# Binding a helix and a loop on TonB

The site on this target, the periplasmic protein TonB from Rhodospirillales, poses a mixed chemical problem. One helix presents acidic side chains, then a greasy stretch, then an arginine, while a proline-rich loop lies alongside. A binder has to cover the nonpolar surface without stranding the charges at its edges.

Target sequence: MGEGGVSGAGSTAAQGTAEARTGGGTPGERRDYIALIQTWLERHKEYPRRARLRRQEGTVVLRFVIDRQGAVLSHRIERGSGHSALDDEVEKMIRRASPLPAMPPGVAGETLEIAVPVVFALR

Starting binder, 69 residues: QYPLDFSFDYNNPSGYAQAYVEIMEIKDKKDRAAALADLLNYIRKNTKDKSAIKLFEFLYDREKAEAEQ

Folding the sequences together gives this model.
């Protein structure tokens, strides 16, 4: 498969779910690892007090690259929530969460690019 | 030891992920590795999903090595 660009070796992002781009390995192992990453990030997510008081909600799409040890090599907000307080929290969250759980052998590559939705909703 | 609630839905792999994240908050490396061993044993008894077992075996092996030095 020598195809360049974001479509790489045949992996594609699912509709708004977290999905690794061009990771290789078995689909089950990659899916389980992505779910672990989402759960890890959720544990490090904090709802900003100002946003909670103003009842601000939304979803931030965070894109980041990790190495095999789980160190975050780069990140960016691919889609903001519409509220700067929530977007700023996602920047802080990914820094607090690093390093993430290490990539298992079943997830191929020296790096993995991941896009996750980070959801802020009030109870 | 410090038992976690392993009643998470087996058909939802995020339940195992939730337990892992809670275990990783344990500060003592040996206690953390022991808790991961318990989680791995629970997973092995309650699932035939080889990908989940492989992931948590890997995570346990890393924590065991860290606890040993």
């Amino acid at each position: 498969m020598g195809e360049g660009g974001v479509s790489g070796a045949g992996s594609t992002a699912a509709q708004g779910t977290a999905e690794a781009r061009t990771g290789g390995g078995t689909p089950g192992e990659r899916r389980d690892y992505i779910a672990l990453i989402q759960t890890w990030l959720e544990r490090h997510k904090e709802y900003p007090r100002r946003a909670r008081l103003r009842r601000q909600e939304g979803t931030v799409v965070l894109r980041f690259v990790i190495d095999r040890q789980g160190a975050v090599l780069s990140h960016r907000i691919e889609r903001g929530s519409g509220h700067s307080a929530l977007d700023d929290e996602v920047e802080k969250m990914i820094r607090r969460a690093s390093p993430l759980p290490a990539m298992p052998p079943g997830v191929a590559g020296e790096t993995l690019e991941i896009a996750v939705p980070v959801v802020f909703a009030l109870r | 030891q410090y038992p976690l609630d392993f009643s998470f839905d087996y058909n939802n792999p995020s339940g195992y992920a939730q337990a892992y994240v809670e275990i990783m908050e344990i500060k003592d490396k040996k206690d953390r590795a022991a808790a991961l061993a318990d989680l791995l044993n629970y997973i092995r008894k309650n699932t035939k999903d080889k990908s989940a077992i492989k992931l948590f075996e890997f995570l346990y092996d890393r924590e065991k090595a860290e606890a040993e030095q």

The binder's first helix lies across the target's Leu36, Thr39 and Trp40, with Glu22 and Glu25 forming salt bridges to the target's Arg43. Its third helix runs from the target's Glu29 and Asp32 to the loop spanning Pro101 to Pro105.

All structures and outcomes here are computed rather than measured, with each change judged from a predicted interface. Every candidate is built on, and compared with, the best design so far, which I call the parent sequence.

## The nonpolar face

Introduced together into the parent sequence, Ser14 to Gln, Ala17 to Leu and Phe58 to His produce a large loss in predicted binding. The candidate has no reliable placement on the target. In the parent, Ser14 only grazes the target's Thr39, Ala17 rests on Leu36 and Thr39, and Phe58 lies along the target loop from Ala102 to Pro105. A more polar histidine may suit that loop poorly, but any of the three changes could be responsible.

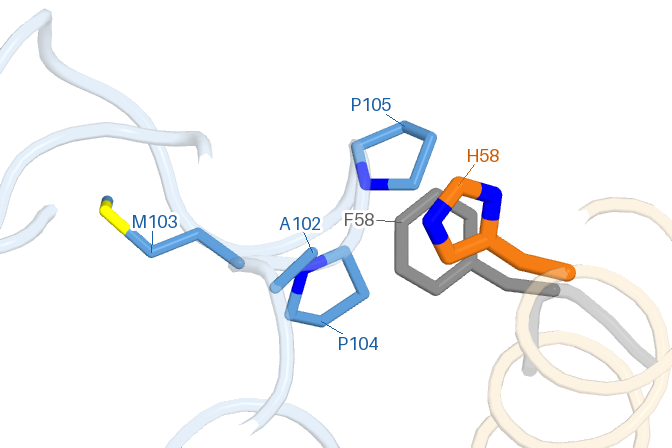
Phe58 to His, laid onto the parent's pose by the target's Ala102 to Pro105, with the old side chain gray, the new one orange and target residues blue. Dashes in these pictures mark polar contacts in a single prediction; a bond that most other predictions lack is treated as absent in the text.

The way I see it, Ala17 to Phe on its own is a large loss for modelled binding. A methyl group against the target's Leu36 and Thr39 becomes a bulky ring, and no convincing complex emerges. Perhaps the interface, as this parent arranges it, cannot accommodate the ring.

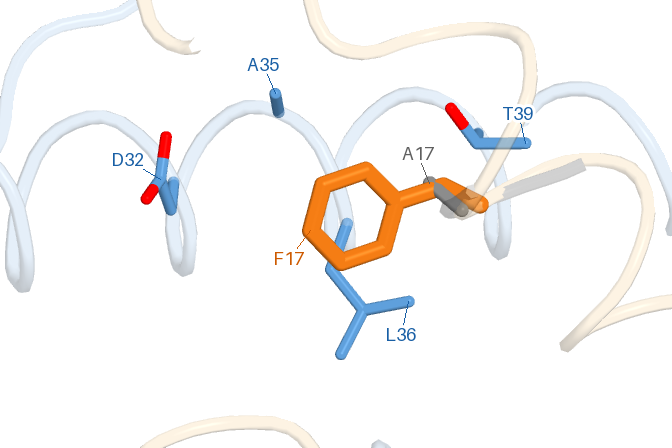
Ala17 to Phe, laid onto the parent's pose by the target's Asp32, Ala35, Leu36 and Thr39.

Next comes Tyr20 to Asn: computed binding deteriorates sharply versus the parent. The binder's tyrosine touches the target's Leu36, Trp40 and Pro101, bridging helix and loop. A short, polar asparagine probably cannot cover that surface, which would explain why the binder's position becomes uncertain.

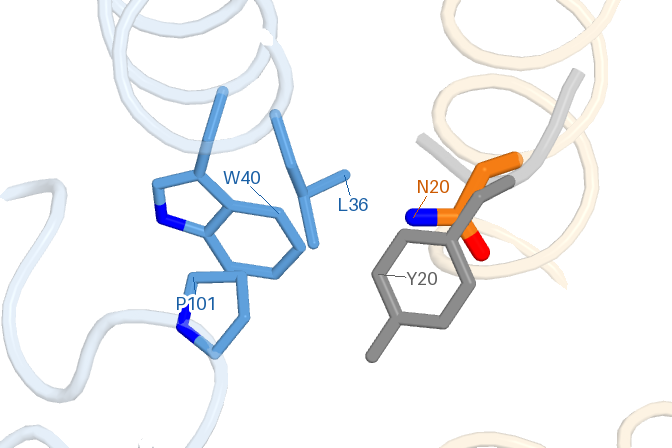
Tyr20 to Asn, laid onto the parent's pose by the target's Leu36, Trp40 and Pro101.

The variant with Met24 to Ile, Leu55 to Ile and Arg62 to Trp is predicted to bind far worse, again without a dependable pose. In the parent, Met24 meets the target's Trp40, Leu55 sits among Asp32, Tyr33 and Pro104, and Arg62 leans on Ala102. Isoleucine branches close to the backbone and tryptophan is large and rigid, so each could spoil a fit, though their effects cannot be separated.

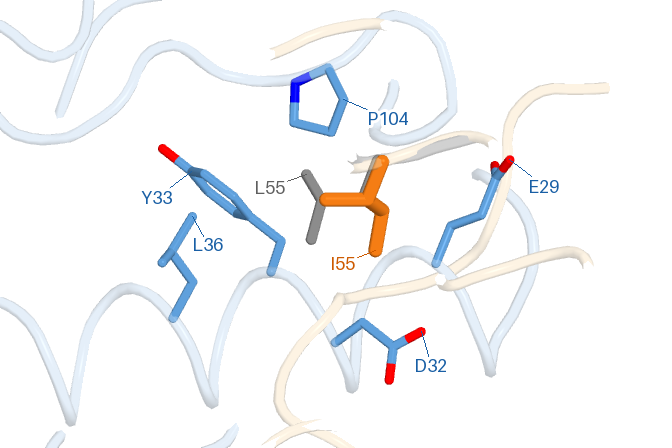
Leu55 to Ile, laid onto the parent's pose by the target's Glu29, Asp32, Tyr33, Leu36 and Pro104.

Against the parent, the combination of Ala17 to Phe, Asp49 to Ser and Leu59 to Met likely wins on binding, by a large predicted margin. The binder shifts, and Phe17 reaches the target's Asp32 and Ala35 as well as Leu36 and Thr39. Asp49 had held a negative charge near the target's Asp32, whereas the neutral serine just brushes it. Leu59 hardly reached the target's Leu36 and Pro101, but the flexible methionine settles against Tyr33 and Pro101.

The same phenylalanine lost badly alone, so context matters. Relief of charge repulsion, better packing at position 59, or both may let the binder sit where the ring fits. This candidate becomes the parent, with all three changes.

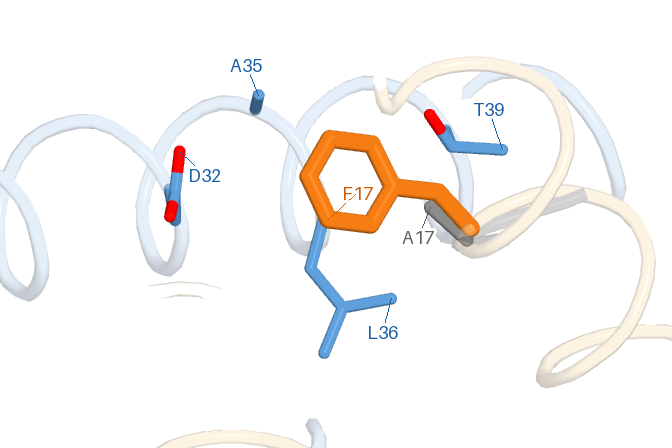
Ala17 to Phe beside the target's Asp32, Ala35, Leu36 and Thr39.

## Around the target's Leu36 and Trp40

Introduced into this new parent, Tyr20 to Trp produces a loss in expected binding. The larger ring still touches the target's Leu36, Trp40 and Pro101, but the binder moves, and its Met59 trades the target's Tyr33 for Leu36. With the asparagine result, this suggests a space that suits tyrosine's size and shape.

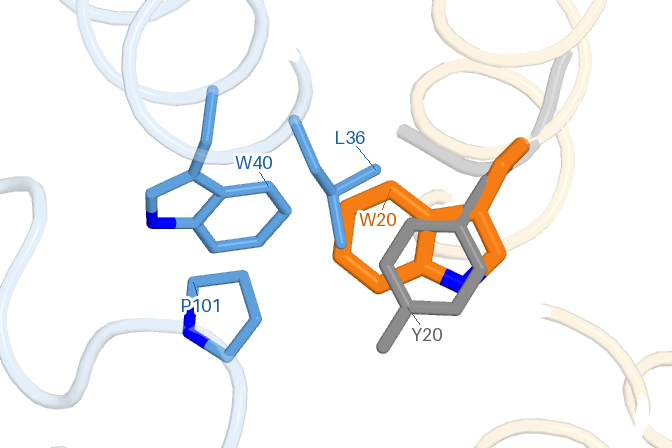
Tyr20 to Trp beside the target's Leu36, Trp40 and Pro101.

As I read the prediction, Met24 to Leu is a large loss for binding. Leucine still contacts the target's Trp40, yet the pose changes: the binder's Tyr20 comes off Trp40 and its Met59 comes off Tyr33. Methionine's unbranched chain may adapt to the tryptophan in a way that branched leucine cannot. The parent keeps Met24.

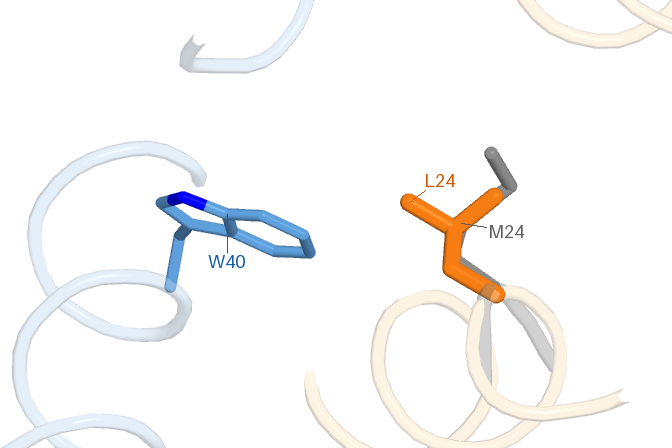
Met24 to Leu beside the target's Trp40.

With Phe17 to Ser, Lys54 to Thr and Phe58 to Leu, predicted binding falls steeply, and no trustworthy complex forms. The changes remove one ring from the target helix and another from the target loop, and shorten a lysine that touched the target's Thr26. Lost nonpolar coverage is a plausible cause, though no single change can be blamed.

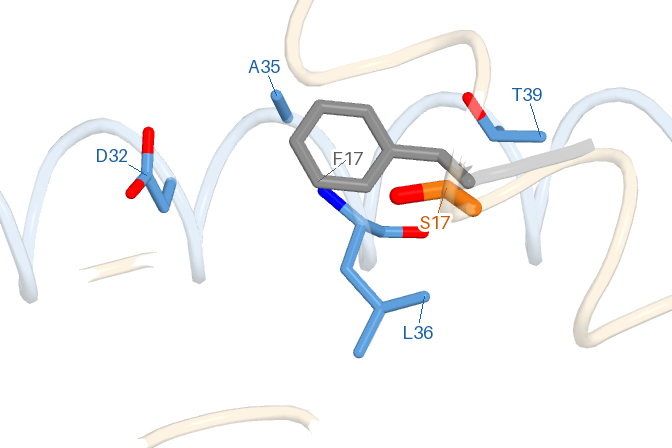
Phe17 to Ser beside the target's Asp32, Ala35, Leu36 and Thr39.

## The acidic end of the target helix

The Ala52 to Leu variant is predicted to bind the target better. The binder's alanine made a backbone hydrogen bond to the target's Asp32. Leucine keeps that bond and adds side-chain packing against the same residue as the pose adjusts. The extra coverage, the adjusted pose or both may explain the gain, and this candidate becomes the parent.

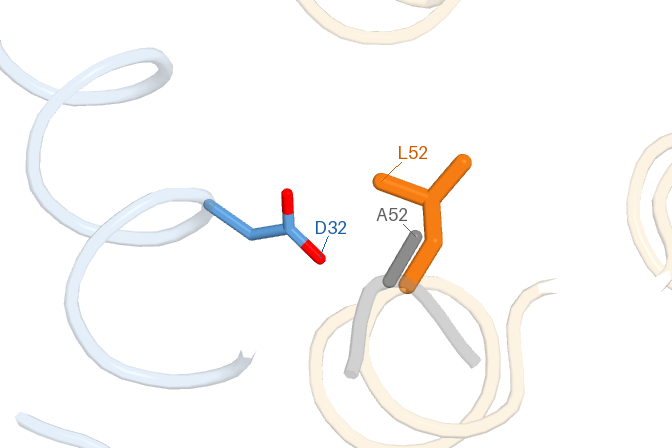
Ala52 to Leu beside the target's Asp32.

Against that parent, Ser51 to Arg likely loses on binding in the prediction. The serine nestles against the target's Gly28 and Glu29 and hydrogen-bonds to Asp32. Arginine keeps the packing and forms a salt bridge with Asp32, but also approaches the target's positive Arg31. The binder shifts, its Leu52 loses both the hydrogen bond and the packing at Asp32, and its Leu55 leaves Tyr33. The new salt bridge apparently costs more than it returns, so Ser51 stays.

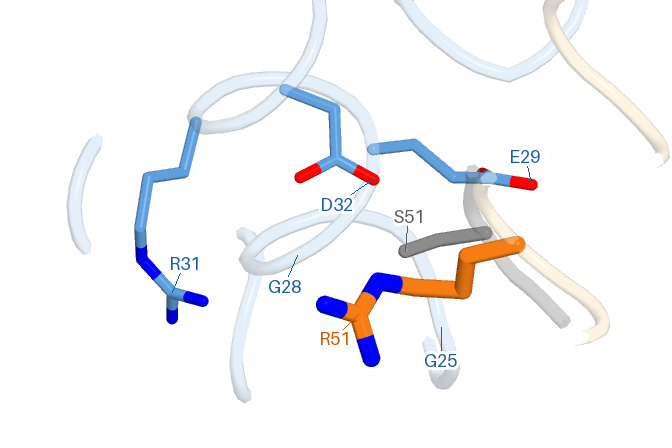
Ser51 to Arg beside the target's Gly25, Gly28, Glu29, Arg31 and Asp32.

## The rim and the binder's loops

Added to the parent, Pro3 to Leu, Leu4 to Phe and Lys54 to Arg produce no net change in computed binding. Binder positions 3 and 4 make no lasting target contact before or after. Lys54 by now forms a salt bridge with the target's Glu29, and arginine does the same job. None of these changes is kept.

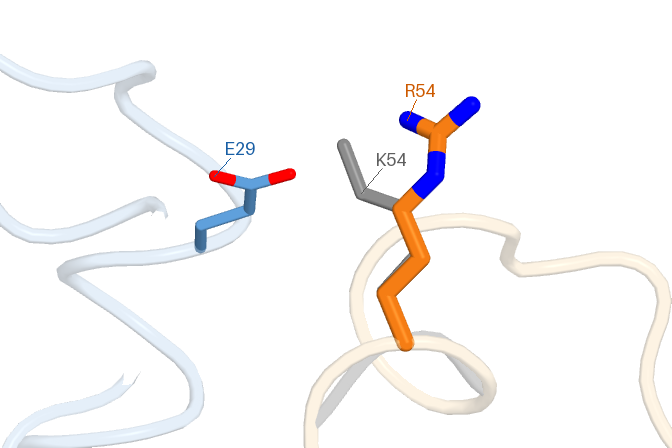
Lys54 to Arg beside the target's Glu29.

To my eye, Thr47 to Ser is a non-event for predicted binding, and it is not carried forward. Neither side chain in this binder loop steadily touches the target. The binder's Leu52 loses its packing on Asp32 at no evident cost, which cautions against crediting that contact alone for leucine's earlier gain.

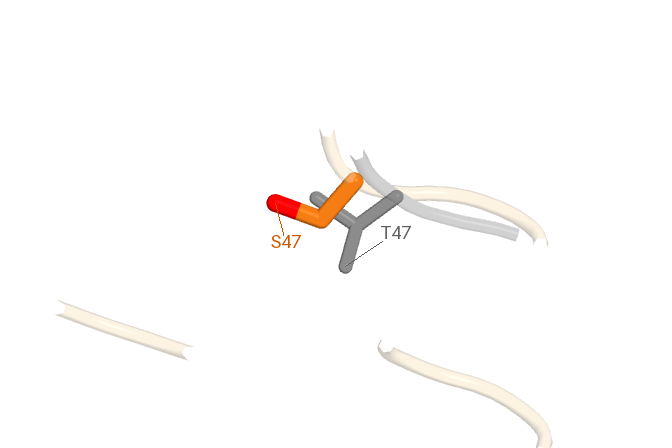
Thr47 to Ser, with no target residue close enough to be drawn.

Then Phe17 to Ile, Gln18 to Glu and Asp38 to Gln: modelled binding deteriorates greatly versus the parent. Isoleucine keeps the target's Ala35, Leu36 and Thr39 but no longer reaches Asp32. Binder position 18 only skims Thr39 either way, and position 38 has no regular target contact. I suspect the missing ring, although the two charge changes could contribute.

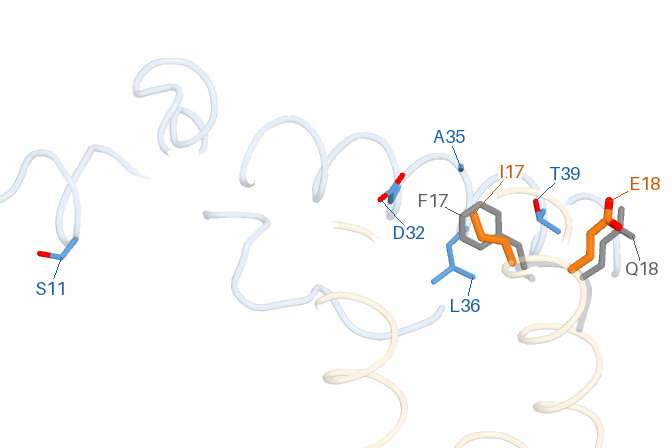
Phe17 to Ile and Gln18 to Glu beside the target's Ser11, Asp32, Ala35, Leu36 and Thr39.

The variant with only Lys54 to Arg is expected to bind about as well as the parent. The pose moves, but the salt bridge to the target's Glu29 persists. Either positive side chain seems to serve, and the lysine remains.

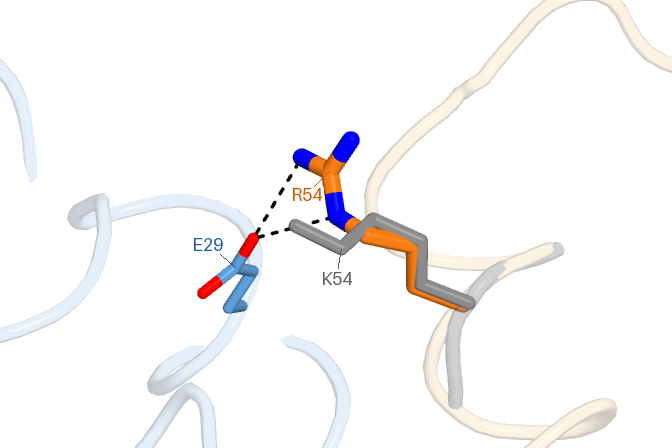
Lys54 to Arg beside the target's Glu29.

## Along the binder's two contact helices

Against the parent, the trio of Phe17 to Lys, Ser51 to His and Phe58 to Trp likely loses heavily on predicted binding. There is no credible pose to inspect. The changes put a charge where a ring covered the target's Ala35 and Leu36, replace the small hydrogen-bonding partner of Asp32, and enlarge the ring against the target loop. Any of them could be disruptive.

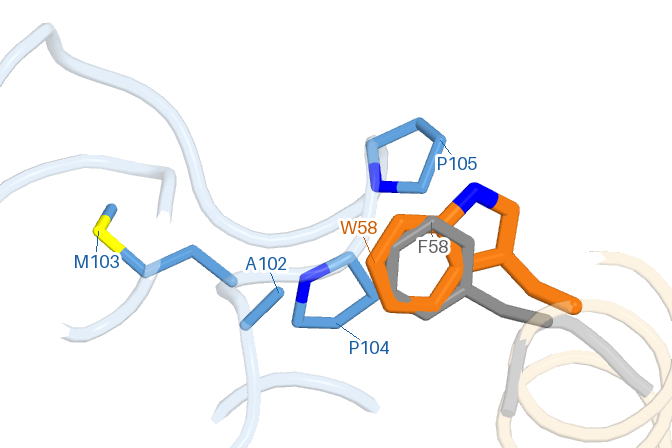
Phe58 to Trp beside the target's Ala102, Met103, Pro104 and Pro105.

Introduced into the parent, Gln18 to Lys produces no net change in predicted binding. Like the glutamine, the lysine scarcely meets the target's Thr39. A shift brings the binder's Pro13 against Thr39 with no apparent benefit, and the change is not kept.

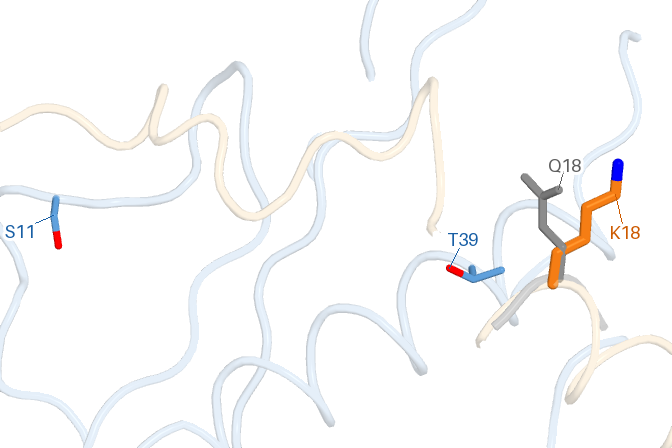
Gln18 to Lys beside the target's Ser11 and Thr39.

## What this target wants

The best design overall carries Ala17 to Phe, Asp49 to Ser, Ala52 to Leu and Leu59 to Met. It has a confidently modelled interface and is predicted to bind far better than the start.

Final binder: QYPLDFSFDYNNPSGYFQAYVEIMEIKDKKDRAAALADLLNYIRKNTKSKSLIKLFEFMYDREKAEAEQ

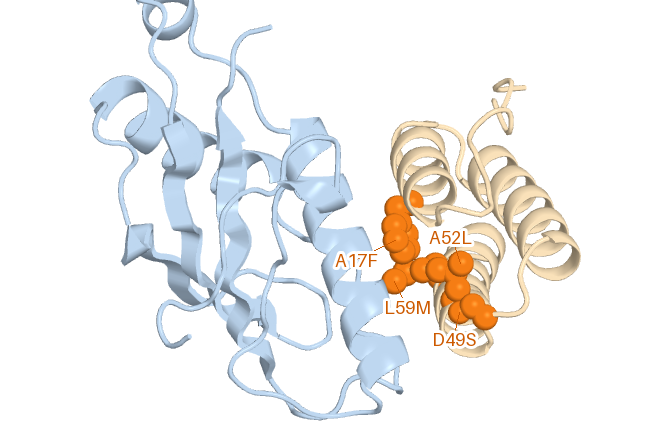
The final complex, with the target pale blue, the binder pale orange and the side chains that differ from the start as orange spheres.

Over the target helix, the predictions favor shape-matched, largely nonpolar side chains: the binder's Tyr20 between Leu36, Trp40 and Pro101, flexible Met24 on Trp40, and Phe17 along Asp32 to Thr39, provided it comes with Ser49 and Met59. The binder's Leu55, Phe58, Met59 and Arg62 cover the target loop and nearby Tyr33. Every candidate that alters Phe58 fares far worse, though always alongside other changes.

At the acidic end, the predictions favor small, hydrogen-bonding Ser51 and packing Leu52 by the target's Asp32, with lysine or arginine at binder position 54 facing Glu29. At the other end, the binder's Val21 and Glu25 meet Arg43 in the final model, but neither is varied.

The predictions argue against asparagine or tryptophan at binder position 20, leucine at 24, arginine at 51 and probably a negative charge at 49. Here, a similar side chain or an extra salt bridge can be a poor trade when it pulls neighboring residues off the target.